Mutations in a minibinder against phytanoyl-CoA dioxygenase domain-containing protein 1

The target was phytanoyl-CoA dioxygenase domain-containing protein 1 from a bilaterian animal, possibly a single domain of it. Its site combined helices, strands and loops, mixing aromatic side chains with polar and charged groups.

Target sequence: MDFMTDRHVQKYTEDGYVVLDGLLTPQECDELRRRMEEIVERMDVPEHCRTTFSTYHDEQLKTQGNADYFITSGDKIRFFFEKGVFDDKGDFIIPRQRSVNKVGHALHAHEPLFKKVTHSPKIQGIAKKLGLVHPVILQSMYIFKQPGIGGEVTPHQDATFLYTEPLGRVMGMWIALEDATVSNGCLWFIPGSHKKSITRRMVRTPKGTFPLTDFVGREQTYDDDKFVAAPVKQGGVVLIHGEVVHRSAENTSEESRHAYTFHIMESQDTHWSPDNWLQPTEELPFPPLYTQ

Starting binder, 84 residues: GDDDDDDEEEQQLKQQLKQQLRELIRKFREYMRGSGGSGSASAKSNNAYLDRLLSEIEDDDDISLKQINFLFFLYYNFMFITMF

Here is the predicted structure of the unmutated complex.
């Protein structure tokens, strides 16, 4: 029996998302969490606090500090931090291990355990069941949703950031490494919202422009009562259509909500926008999902 | 000569810097409002820092290279943690 059933496909098609239980065992989830603890333990203090590249203010404005740390993260393993974890001097005011918001964006290529999970038979089987012919992996992230401080992610559509022509070619796979509940910041979706186009795009701006990314289009507001909670048991996966509207609340609970997530794109007859912040590199072109 | 030209050019560059920093702060606040969480403790901390920095700009205080670097770090870090 296939891991993804015809009923899962029907629900994904109608709602723009679907929850599947049992992608990973609790032991496999805990192994990934331990590996990430090791990665964070080896994390260097971010250079933003210690190094400038110029003695002149106008050169700092041209480089926009160390904006390349962020813009070129697509083929790297880099760390991003919760709001409010630094004092005015840029020093951490809480332990570094509790300050990380996420790690991205190439765990799927550079970390052996995350790579293995990303190409697992169940994951490849989901893509085949959905009829994807040549899916490629765009990016991956580990999200901590730290206890007490894990930041809100406001309503959005992933294709805003991962734009293709035509639309409808991108989806996310979001794996709960811990139980994701209403109290610790599970995802919330507007069912069926993927049947409408995106409302805005994040684009790279012209060279020499501040900031290096910006939005085009109109930010949309949504009725809060349209959102449906999507709790997920440890080891479950949420499949997320690139155009479905979703959000997550701030985590005010004492429980973290670790998740591993990645995006795939059907590459057959798809144009990846050169204006996306994320671009393939010679070192890491978008790797095929299907092995063999 | 040289002193007068250097002072005029230095003052022009200083004003350009302040204007760009004001614009950065303005965009950062707009992005924080659009990304929600305006009432959270972390959003209040970022706004307080931006208020202090804007006050330093308006009081004609010198802004260090480390402050500029940190402001850009906060901006891009915030943008990337609210993505997806």

All structures and binding outcomes described here were computed rather than measured.

The starting binder engaged the site mainly through its third helix, where F73, Y76, N77 and F80 gathered around target F70. Its first helix reached target L61, F210 and F215, and its second lay by target K83 and D88. Both chains had an F70 and an F80.

1. The first candidate, R52K/F80L, was predicted to bind far more weakly than the starting design. In the second helix, K52 kept the salt bridge to target D88. In the third, L80 still met target F70, F80 and H105 but no longer reached I71 or W277. The smaller side chain at position 80 seemed the likelier cause, although neither mutation was tested alone.

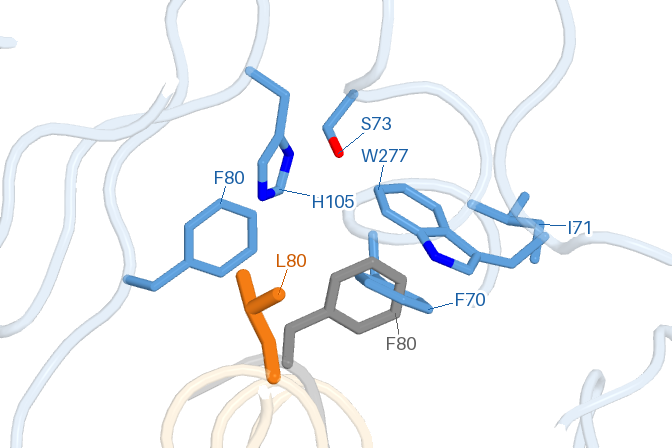
Binder F80L near target F70, I71, H105 and W277, with the old side chain in gray, the new one in orange and target residues in blue. Only one of the repeated predictions is pictured each time, with dashes for its possible hydrogen bonds; the discussion ignores those that don't recur across predictions.

2. G36N/L65H left predicted binding essentially unchanged. Binder L65, in the third helix, had rested against target T55 and H57. Histidine kept those contacts, added Y56 and Q60, and hydrogen-bonded to H57, Q60 and the T55 backbone, while binder loop residue N36 only grazed target E152. The new bonds may merely have repaid the cost of displacing water.

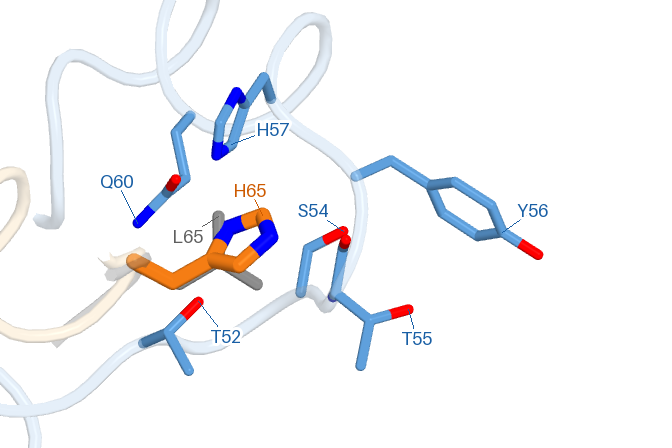
Binder L65H beside target T55, Y56, H57 and Q60.

3. The predicted effect of I81T was neutral. In the third helix, isoleucine had touched target F80, E82 and N101, and threonine retained F80 and N101. Both side chains branch close to the backbone, which may explain why the smaller, more polar one could stand in.

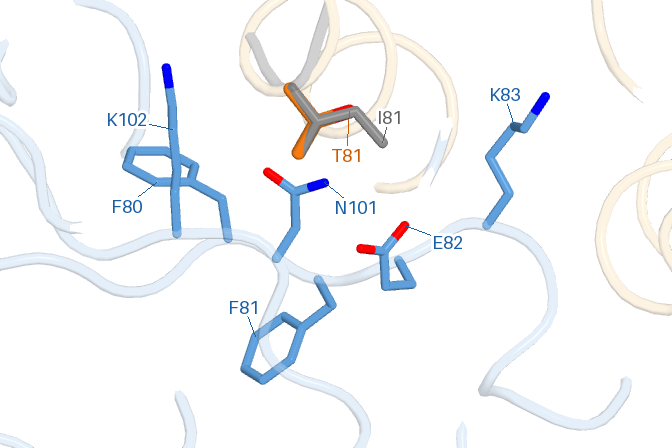
Binder I81T with target F80, E82 and N101.

4. Y31I also made no appreciable difference to predicted binding. The first-helix tyrosine had leaned on target F215, whereas isoleucine found no lasting partner. Elsewhere, binder I68 and F72 picked up target F53, so the lost aromatic contact was perhaps either minor or offset.

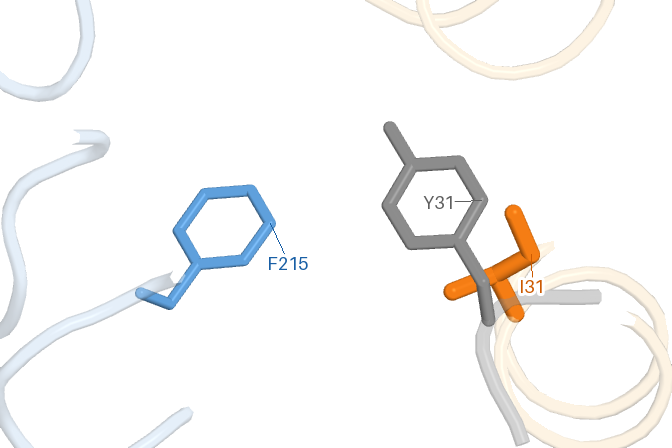
Binder Y31I next to target F215.

5. With S42E/N77I, the predicted effect was strongly negative. Binder S42, in the second helix, had touched target K83. Binder N77, in the third, had nestled against target F70 and F81 and hydrogen-bonded to the F81 backbone. An isoleucine side chain cannot make that bond, a plausible cause, but the candidate could not be placed reliably and a role for S42E was not excluded.

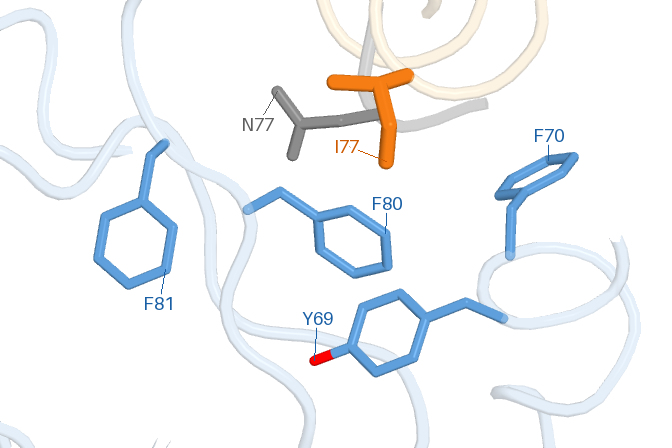
Binder N77I with target Y69, F70, F80 and F81.

6. The Y76K candidate was predicted to bind much more weakly. This third-helix tyrosine had fitted against target A67, F70 and L212, with hydrogen bonds to Q64 and the L212 backbone. The mutant's placement was too uncertain to assign contacts. Presumably a flexible, charged lysine could not replace a rigid ring among these nonpolar neighbors.

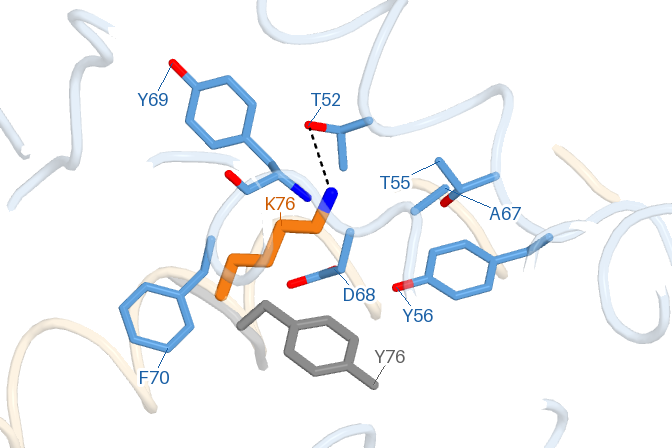
Binder Y76K with target A67, D68, Y69 and F70.

7. G36N/F80L had a large negative predicted effect, and the starting sequence remained the best design so far. Binder L80 again fell short of target I71 and W277, while binder N36 just brushed target E152. Since G36N had been tolerated in candidate 2 and both F80L candidates fared badly, leucine probably underfilled this pocket.

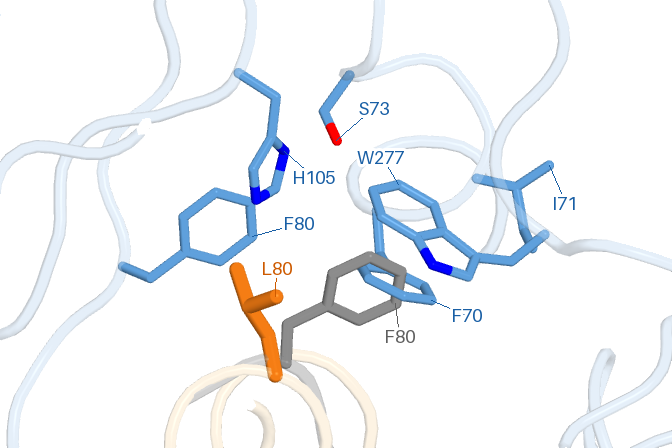
Binder F80L among target F70, I71, F80, H105 and W277.

8. L24A/I81T was predicted to bind more tightly and became the best design so far. In the first helix, L24 had contacted target F210, whereas alanine met P211. Binder T81 again kept target F80 and N101 and gave up E82. The binder shifted as well: its Y31 gained packing and a backbone hydrogen bond with target R200, while its S42 and Y49 left target K83 and D88. Because I81T alone had been neutral, the smaller residue at position 24 may have allowed a better seating, by itself or together with threonine.

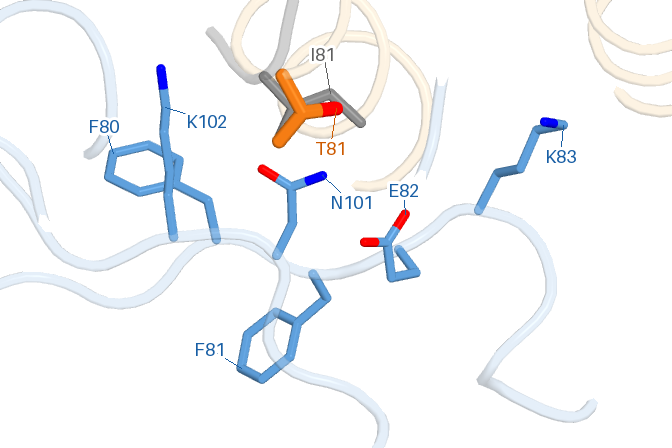
Binder I81T near target F80, E82, N101 and K102.

9. Adding F80W had a positive predicted effect, making L24A/F80W/I81T the best design so far. In the shifted binder, phenylalanine had contacted target F70, F80, H105 and W277, with a backbone hydrogen bond to K102. Tryptophan lost that bond but kept target F70, F80 and W277, reached I71 and hydrogen-bonded to H105. Its larger ring system probably filled the pocket better while offering an NH group to the histidine.

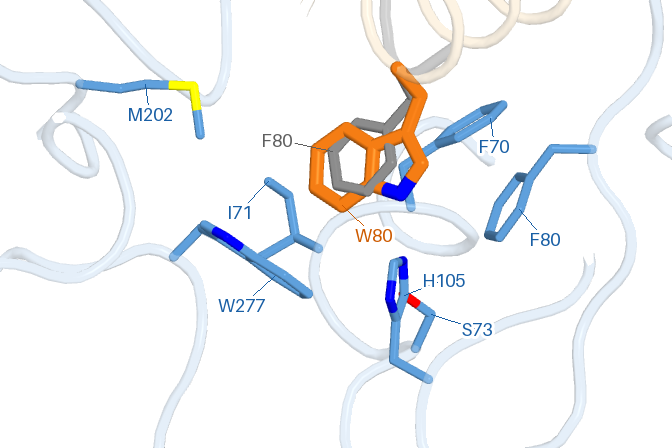
Binder F80W among target F70, I71, F80, H105 and W277.

10. S40T was predicted to bind about as tightly as the best design so far and was not kept. Neither serine nor threonine at this loop position made persistent contact with the target, so the added methyl group apparently had nothing to engage.

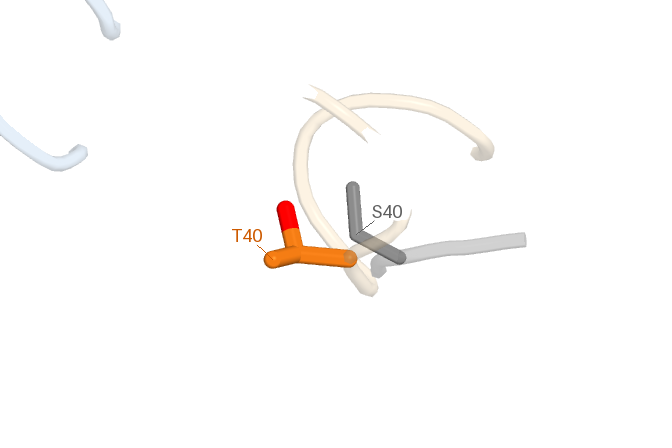
Binder S40T, with no target residue close enough to be drawn.

11. For G37S, the predicted effect was negligible. The loop glycine had no stable partner, and serine only skimmed target E152, T154 and P155. Such glancing contact was probably too light to matter.

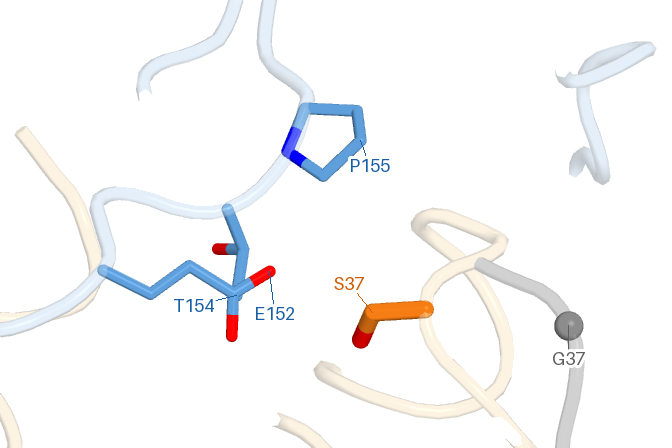
Binder G37S near target E152, T154 and P155, with the old binder laid onto the new pose.

12. S40T/N69D left predicted binding about where it was. Binder T40 still did not engage the target. In the third helix, D69 preserved the asparagine's contact with target F53 and added hydrogen bonds to N66. The cost of stripping water from a charged group may have cancelled their benefit.

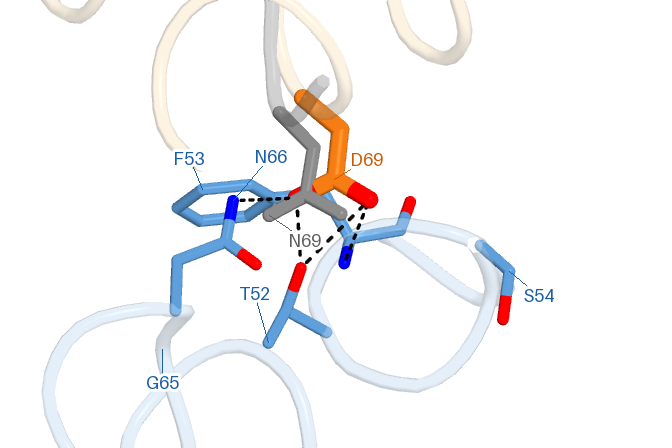
Binder N69D beside target F53, G65 and N66.

13. F70L/W80M was predicted to bind far more weakly than the best design so far. Both mutations removed rings from the third helix. Binder F70 had contacted target C49, F86 and G90, whereas leucine met D88 and G90. Binder M80 stayed against target F70 and F80 and regained the backbone bond to K102, but lost I71, W277 and the hydrogen bond to H105. That echoed the F80L candidates, although the damage could not be divided between the two mutations.

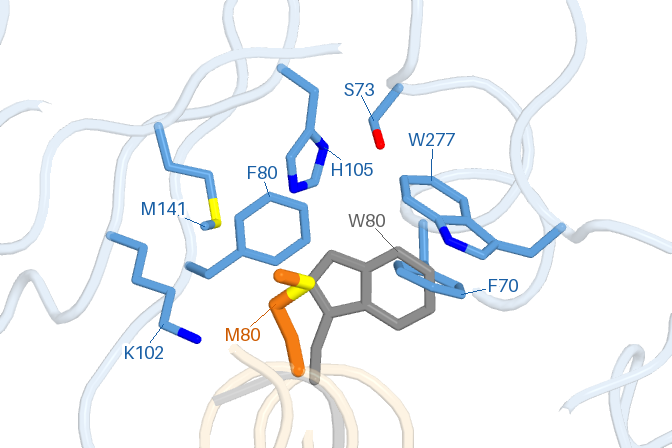
Binder W80M with target F70, F80, K102, H105 and W277.

14. D59N/M83I produced no clear change in predicted binding. Second-helix position 59 had no regular target partner, with or without its charge. At the end of the third helix, I83 kept the methionine's contacts with target F161 and M202 but lost F215 and a backbone hydrogen bond to H156. The remaining hydrophobic packing apparently sufficed.

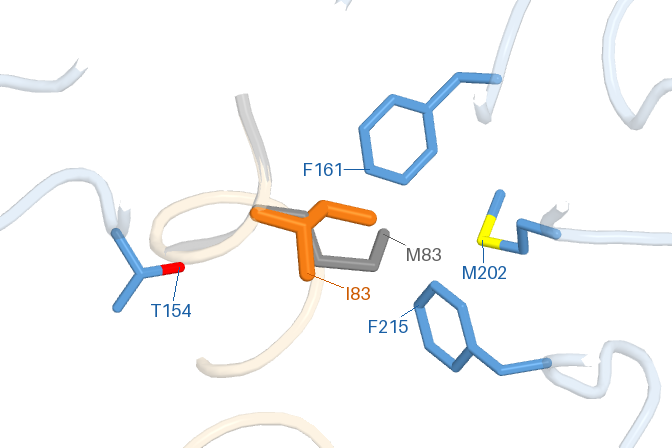
Binder M83I near target F161, M202 and F215.

15. M83I alone likewise had a neutral predicted effect and was not carried forward. Isoleucine again lay against target F161 and M202 without the F215 contact or the H156 bond, suggesting that D59N had not been masking a penalty.

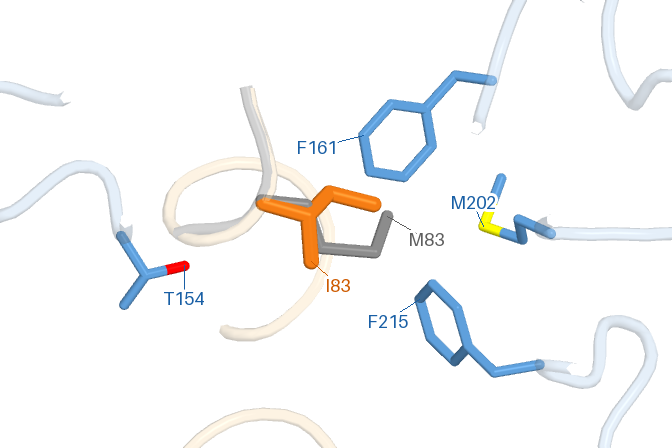
Binder M83I with target T154, F161, M202 and F215.

The best design overall was candidate 9, carrying L24A/F80W/I81T, and it was predicted to bind far more tightly than the starting binder.

Final sequence: GDDDDDDEEEQQLKQQLKQQLREAIRKFREYMRGSGGSGSASAKSNNAYLDRLLSEIEDDDDISLKQINFLFFLYYNFMWTTMF

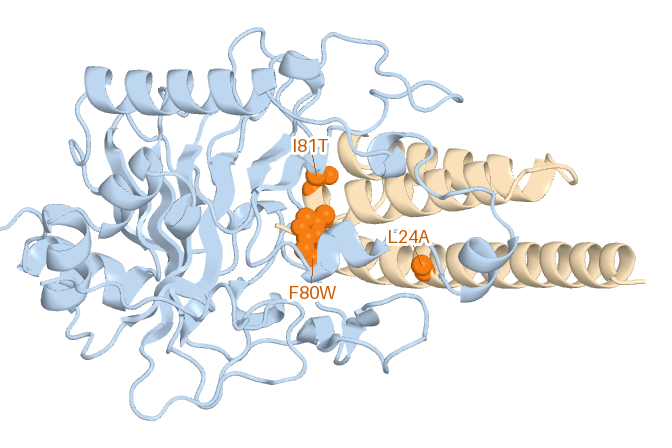
The whole final complex, with the target in pale blue, the binder in pale orange and the L24A/F80W/I81T side chains as orange spheres.

The predictions favored an interface carried by the binder's third helix. Position 80 did best with a large aromatic side chain reaching target I71 and W277, and tryptophan, which also bonded to H105, surpassed phenylalanine. They also favored keeping binder Y76, with its ring against target A67 and F70 and its hydrogen bond to the L212 backbone. Binder N77 and F70 looked worth preserving, on the evidence of paired mutations only, and binder F73 packed extensively but was never varied. Alanine at position 24 was favored in combination with threonine at 81.

The changes to avoid were lysine at binder position 76 and the combinations that placed leucine or methionine at 80 or isoleucine at 77. Binder positions 31 and 83 tolerated isoleucine, while the candidates that altered only the loop at 37 or 40, or added hydrogen bonds at 65 or 69, brought no predicted gain.